# Tuning a minibinder against a pyrophosphokinase

The target is 2-amino-4-hydroxy-6-hydroxymethyldihydropteridine pyrophosphokinase from unclassified Verrucomicrobiota, possibly just one domain of it.

Target sequence: MPIGIALGSNLGESKMILKKSIEELLTIHNGAPETFLRSSFYKTAPLDCPLGSPPFLNAAIQLETQLSPYEVLVFLQAMELQAGRPNKRDFHAPRTLDLDLLYYNSITIVSPQLVLPHPRIQHRFFVLKPLVDINPDLILPGWEKTAASYLELLETTDI

Starting binder, 65 residues: MLKFDKNMTKEERREALREAFREVQEEWRKNMPDANFSDEKLEALVERMAEAMDKFDEKFDELFQ

Here is the predicted structure of the unmutated complex.
């Protein structure tokens, strides 16, 4: 099952942290090497962070897995904790590693633990930009446009 | 990071995974008690992840011997 994951970091050695995170995610890839897709790294402004926060480094990947959506969620959360994630209740703190499950094939989930597709992809430049790197033609359940089209809308609307 | 030393035995890898997943389980029990993240589910996940990592290591060794 193809899954999309967003990665972000703005605390510590962010580039090395993201590289190591991608290497860990590769260990659960159950497909041909060429079906493991990864974006470039993008530097973005720290949205809703304390003044003086460093910029985020963001990426996206797509991999194949036989893990269930909740098994993937637990794996991602374990990676975040091992990387030394700050207090979860402080949404404005800098983050060593932030991992979001964006989509799991074409399924829809709405639960307290997990909402798929991730509900804010279409409005987040730091997710859409790297996602378009790996799949510009992506259309998730409930979408009326491709990822590339949504990215274009954000870039023209902000100007 | 969850990716551990290449020299870990299979049993050492399982224990490291179990420790990491127990931290997540504790967070769920505190913040999302209705999610029912049981010890049985935790052990099943440890076995699935350890098997996946073992298979990845075997493929890596075959490619780079």
């Amino acid at each position: 099952m193809p899954i999309g994951i967003a990665l972000g970091s703005n605390l510590g050695e962010s580039k090395m942290i993201l590289k190591k995170s991608i290497e860990e995610l590769l260990t659960i890839h159950n497909g041909a090497p060429e079906t493991f897709l990864r974006s470039s790294f993008y530097k973005t402004a720290p949205l809703d962070c304390p003044l003086g926060s460093p910029p985020f480094l963001n990426a996206a990947i797509q991999l194949e897995t036989q893990l269930s959506p909740y098994e993937v969620l637990v794996f991602l959360q374990a990676m975040e904790l091992q990387a030394g994630r700050p207090n979860k209740r402080d949404f404005h703190a800098p983050r060593t590693l932030d991992l979001d499950l964006l989509y799991y094939n074409s399924i829809t989930i709405v639960s307290p633990q997990l909402v798929l597709p991730h509900p804010r992809i279409q409005h987040r430049f730091f997710v859409l930009k790297p996602l378009v790197d790996i799949n510009p033609d992506l259309i998730l359940p409930g979408w009326e446009k491709t990822a590339a089209s949504y990215l274009e809308l954000l870039e023209t609307t902000d100007i | 990071m969850l990716k551990f030393d290449k020299n870990m035995t299979k049993e050492e890898r399982r224990e490291a995974l179990r420790e990491a997943f127990r931290e997540v389980q504790e967070e769920w029990r505190k913040n999302m008690p209705d999610a029912n993240f049981s010890d049985e589910k935790l052990e099943a996940l440890v076995e699935r992840m350890a098997e996946a990592m073992d298979k990845f290591d075997e493929k890596f060794d075959e490619l780079f011997q």

The target site is mostly helical, with nonpolar Val74, Phe75 and Ala78 near charged Glu71 and Glu24. Loops around target His29, Leu67 and Gln113 border it. The binder meets this surface with two helices, their connecting loop and its N-terminus. All structures and all changes in binding described here are computed, not measured.

## Round 1: Val24Ser/Arg48Lys

Binder Val24 rests against target Val74, Gln77 and Ala78. Binder Arg48 forms a salt bridge with target Glu71, touches Leu67 and hydrogen-bonds to the Gln66 backbone. Does the variant lose affinity?

Yes, a large loss is predicted, and no reliable pose emerges. Serine gives up nonpolar surface and lysine offers fewer hydrogen-bond donors, so either could be responsible.

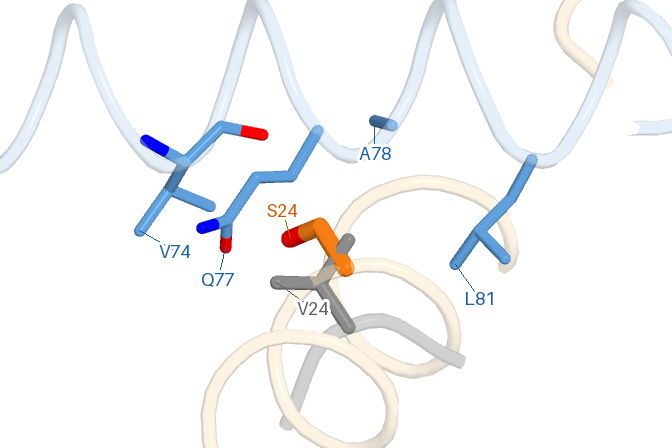
Val24Ser, laid onto the earlier pose near target Val74, Gln77 and Ala78, with the old side chain gray, the new orange and target residues blue. Throughout, dashed lines are the polar contacts of just the one model drawn; the description keeps to bonds found in a majority of the models.

## Round 2: Glu27Asp

Binder Glu27 grazes target Leu81 and Lys88. Does shortening it gain or lose affinity relative to the running best?

Neither, by prediction. Asp27 forms a salt bridge with target Arg85, but such peripheral pairs may add little in competition with water. The starting design stays.

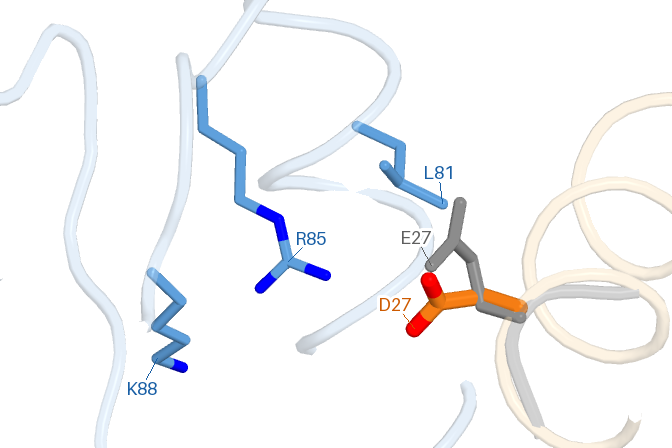
Glu27Asp with target Leu81, Arg85 and Lys88.

## Round 3: Lys3Glu/Phe56Met

Binder Lys3 hydrogen-bonds through its backbone to target Glu24, and binder Phe56 lies against target Leu26 and Thr27. What does this pair do to affinity?

It lowers predicted affinity. Glu3 makes no lasting contact, Met56 only skims the target, and binder Met53 leaves target Phe75. Losing the ring's broad face may contribute.

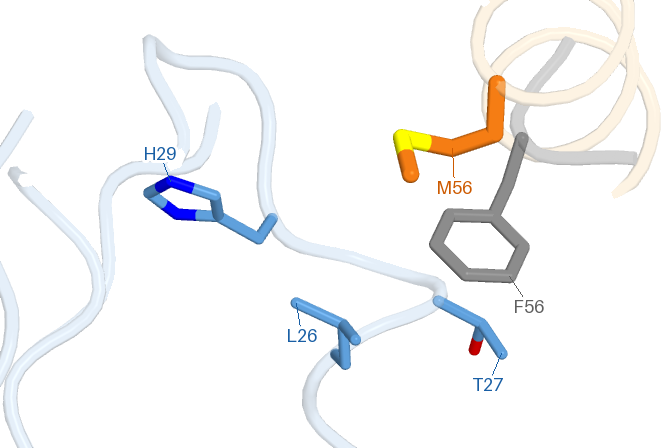
Phe56Met with target Leu26, Thr27 and His29.

## Round 4: Arg48Ile/Phe56Leu

Aliphatic residues replace binder Arg48, partner of target Glu71, and binder Phe56, which covers target Leu26 and Thr27. Is affinity lost?

Yes, the predicted loss is large, with no dependable pose. Isoleucine cannot form a salt bridge and leucine is smaller than phenylalanine, though their effects cannot be separated.

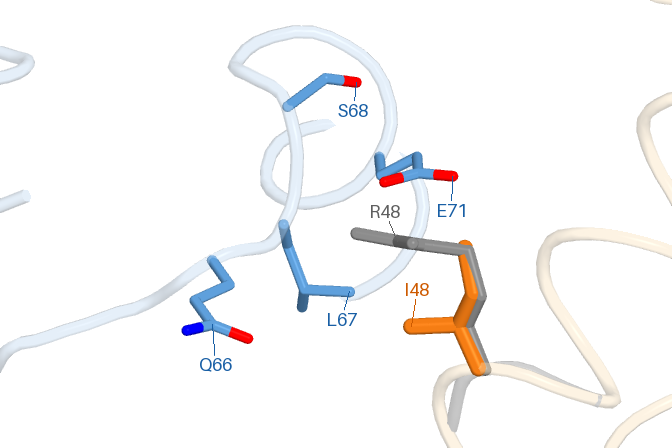
Arg48Ile, laid onto the earlier pose near target Gln66, Leu67 and Glu71.

## Round 5: Ala35Val/Lys59Arg

Binder Ala35, in the connecting loop, touches target Gln113, while binder Lys59 has no stable partner. Does affinity rise or fall?

It is predicted to rise, and this becomes the running best. Val35 keeps the Gln113 contact, Arg59 brushes target Gly31, and binder Met32 reaches target Pro112. Either substitution may help by fitting the site's edges more closely.

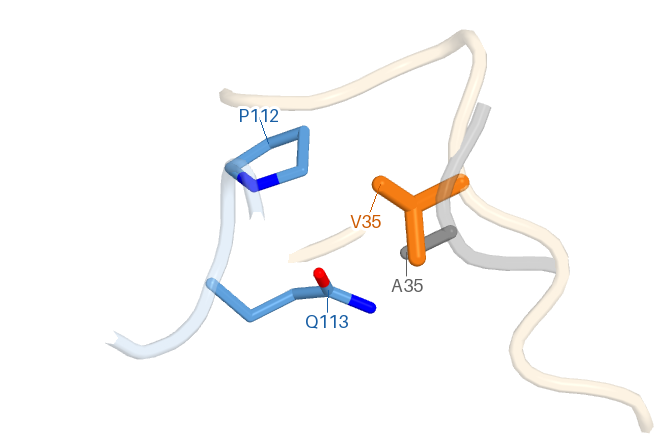
Ala35Val with target Pro112 and Gln113.

## Round 6: Lys3Glu/Phe56Val

Binder Lys3 now barely reaches target Glu24, and binder Phe56 still covers target Leu26 and Thr27. What happens to affinity?

Predicted affinity falls. Glu3 forms a salt bridge with target Lys20 and a backbone hydrogen bond to Glu24, while Val56 meets target Thr27, Ile28 and His29. These contacts do not explain the decline, though weaker coverage of target Leu26 might.

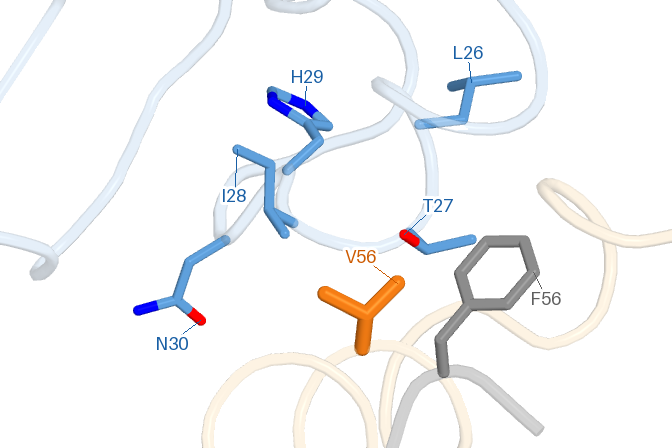
Phe56Val with target Leu26, Thr27, Ile28 and His29.

## Round 7: Phe4Gln/Trp28Arg

Binder Phe4 touches target Thr27. Binder Trp28 spans target Leu73, Val74 and Gln113 and hydrogen-bonds to Gln77. Does the variant lose affinity?

Yes, heavily, in the prediction. Gln4 has no steady partner, and Arg28 retains only target Leu73 and Gln77. The pose shifts, binder Leu2 and Phe21 lose nonpolar contacts, and binder Arg13 approaches the like-charged target Lys20. The aromatic rings probably help seat the binder.

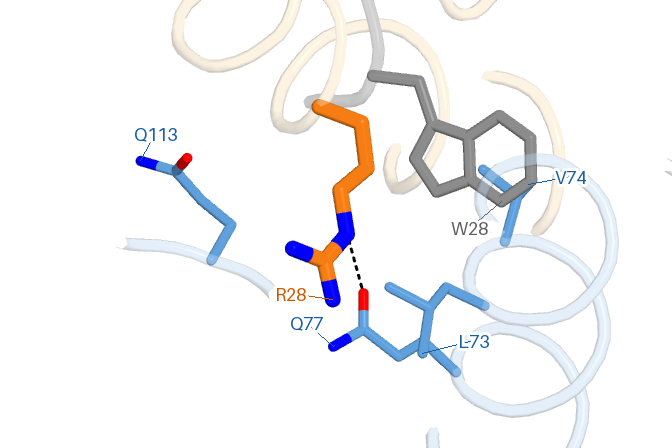
Trp28Arg, with the old binder laid onto the new pose, near target Leu73, Val74, Gln77 and Gln113.

## Round 8: Val24Ile

Binder Val24, against target Val74, Gln77 and Ala78, grows by one carbon. Is that a gain or a loss?

It is a large predicted loss. Ile24 touches the same residues, so the contacts give no explanation. The space may simply be too tight for anything larger than valine.

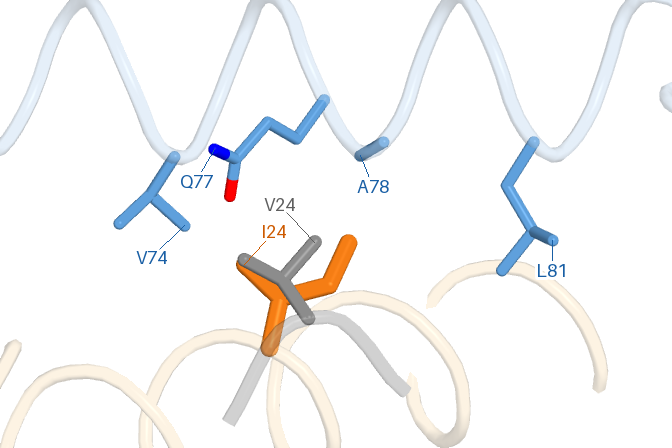
Val24Ile with target Val74, Gln77 and Ala78.

## Round 9: Met32Ile/Arg48Lys

Binder Met32 lies on target Pro112 and Gln113, and binder Arg48 pairs with target Glu71. What do these substitutions do to affinity?

They lower it in the model, and the binder sits differently. Ile32 meets target Tyr70 and Gln113, while Lys48 touches target Thr27 instead of Glu71. Positive charge alone may be insufficient at position 48.

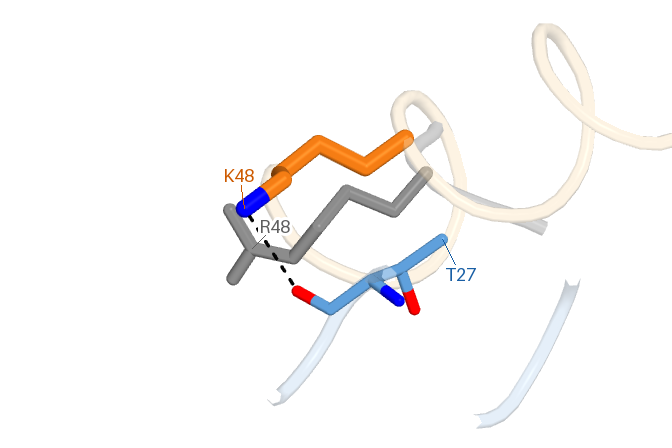
Arg48Lys, with the old binder laid onto the new pose, near target Thr27.

## Round 10: Met49Val

Binder Met49, on the second helix, contacts target Ile28, Leu67 and Phe75. Does the variant lose affinity?

No, it gains predicted affinity and becomes the running best. Val49 keeps target Leu67 and Phe75, binder Met53 takes over Ile28, and binder Arg59 hydrogen-bonds to the target His29 backbone. A smaller side chain plausibly lets the helix settle better.

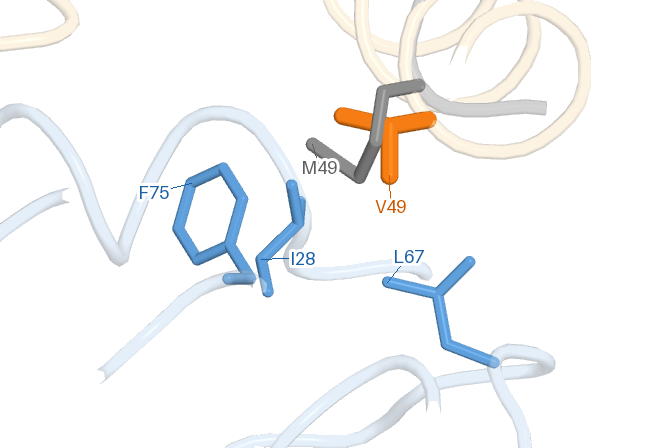
Met49Val with target Ile28, Leu67 and Phe75.

## Round 11: Leu45Met/Val49Ala

Binder Leu45 sits against target Glu71 and Val74, one helical turn from binder Val49, which touches target Leu67 and Phe75. Does affinity rise or fall?

It is predicted to rise, and both substitutions enter the running best. Met45 extends to target Tyr70, while Ala49 only grazes its neighbors. Binder Met32 and Val35 reach target Pro112, and binder Arg59 adds a hydrogen bond to the target Gly31 backbone. Redistributing bulk along the helix may improve the fit, although binder Met53 loses target Ile28 and Phe75.

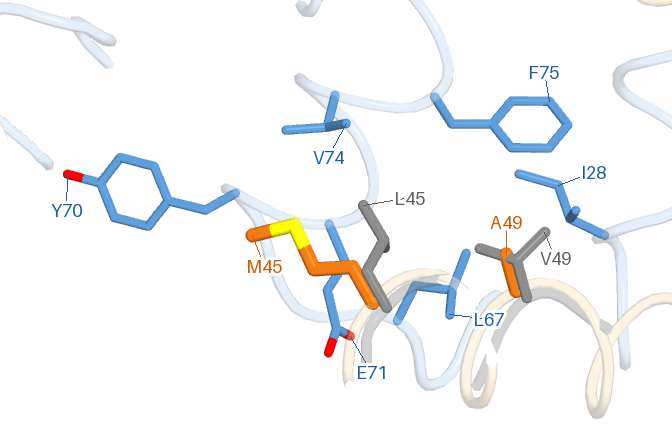
Leu45Met/Val49Ala with target Leu67, Tyr70, Glu71, Val74 and Phe75.

## Round 12: Arg48Tyr/Phe56Tyr

Binder Arg48 holds target Glu71 and the Gln66 backbone, and binder Phe56 covers target Leu26 and Thr27. What does tyrosine at both positions do?

It sharply lowers predicted affinity. Tyr56 keeps the old contacts, but Tyr48 touches only target Leu67, and binder Phe21, Trp28 and Met32 shed contacts too. Losing arginine's polar bonds is the likelier cause.

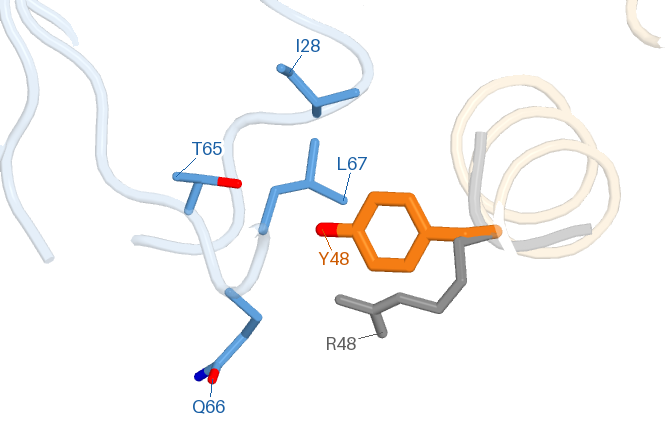
Arg48Tyr, with the old binder laid onto the new pose, near target Gln66 and Leu67.

## Round 13: Leu2Ile/Val35Ile

Binder Leu2 contacts target Phe75, Ala78 and Met79, and its backbone hydrogen-bonds to Glu24. Binder Val35 touches target Pro112 and Gln113. Is affinity lost?

No, predicted affinity is about the same, and the running best stays. Ile2 retains only target Phe75, and Ile35 only Gln113. The lost contacts may be dispensable.

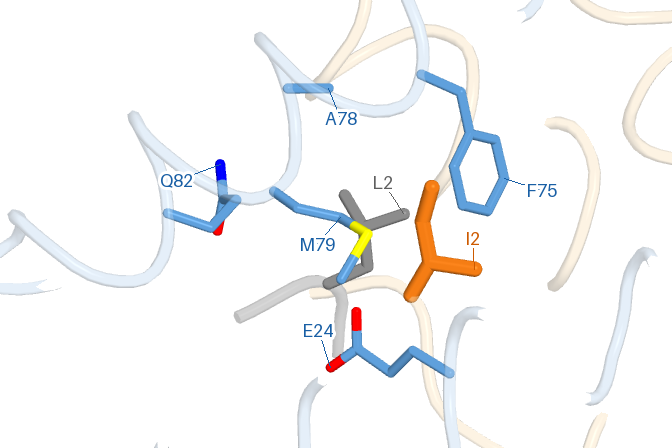
Leu2Ile with target Glu24, Phe75, Ala78 and Met79.

## Round 14: Lys3Met/Met32Gln

Binder Lys3 brushes target Gln82, and binder Met32 lies on target Pro112 and Gln113. Does the variant gain or lose affinity?

Neither is predicted, so the running best stays. The Met3 backbone hydrogen-bonds to target Glu24, and Gln32 to target Gln113. These bonds may offset the packing that binder Trp28 and Val35 lose.

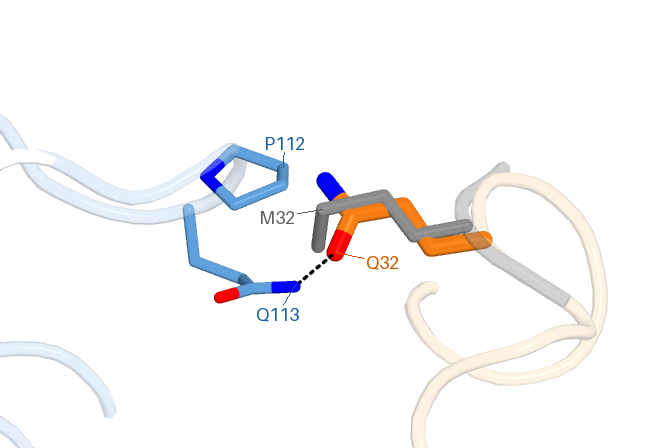
Met32Gln with target Pro112 and Gln113.

## Round 15: Met45Gly/Arg48Glu

Binder Met45 covers target Tyr70, Glu71 and Val74, beside the salt bridge from binder Arg48 to Glu71. What happens to affinity?

It drops steeply in the prediction, with no trustworthy pose. Glycine removes packing and tends to weaken helices, while glutamate would likely repel target Glu71.

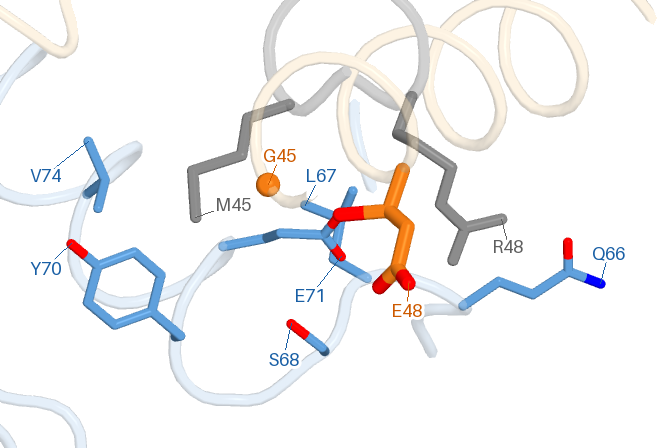
Met45Gly/Arg48Glu with target Gln66, Tyr70, Glu71 and Val74.

## Round 16: Met45Phe/Lys55Glu

Binder Met45 contacts target Tyr70, Glu71 and Val74, while binder Lys55 skims target Gln66. Does the variant lose affinity?

No, predicted affinity is roughly preserved, and the running best stays. Phe45 covers the same residues and Glu55 has no lasting partner, suggesting that position 45 accepts different large nonpolar groups.

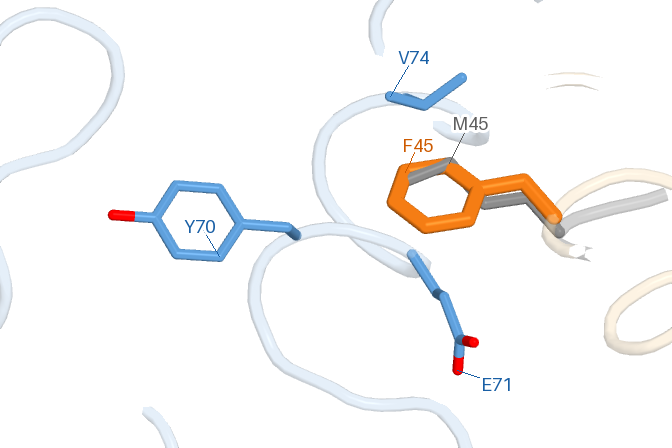
Met45Phe with target Tyr70, Glu71 and Val74.

## The resulting design

The best design comes from round 11 and carries Ala35Val/Leu45Met/Met49Ala/Lys59Arg. It is predicted to bind far better than the start, with a confidently modelled interface.

Final binder: MLKFDKNMTKEERREALREAFREVQEEWRKNMPDVNFSDEKLEAMVERAAEAMDKFDERFDELFQ

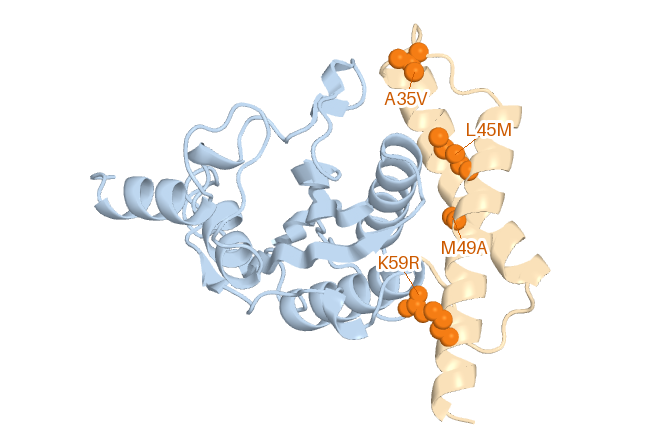
The final complex, with the target pale blue, the binder pale orange and side chains that differ from the start as orange spheres.

## What this target wants

The predictions favor a close nonpolar fit over target Val74, Phe75 and Ala78, supplied by binder Leu2, Phe21, Val24 and Trp28. They favor a large nonpolar residue at binder position 45 and a small one at 49, with Val35 and Arg59 reaching the target's flanking loops.

They also favor keeping binder Arg48 against target Glu71 and binder Phe56 over target Leu26 and Thr27. Every variant replacing either fares worse, although each carries a second substitution.

The predictions argue against enlarging binder Val24 to isoleucine, trading interface aromatics for polar residues, or counting on an extra salt bridge at the rim to strengthen binding.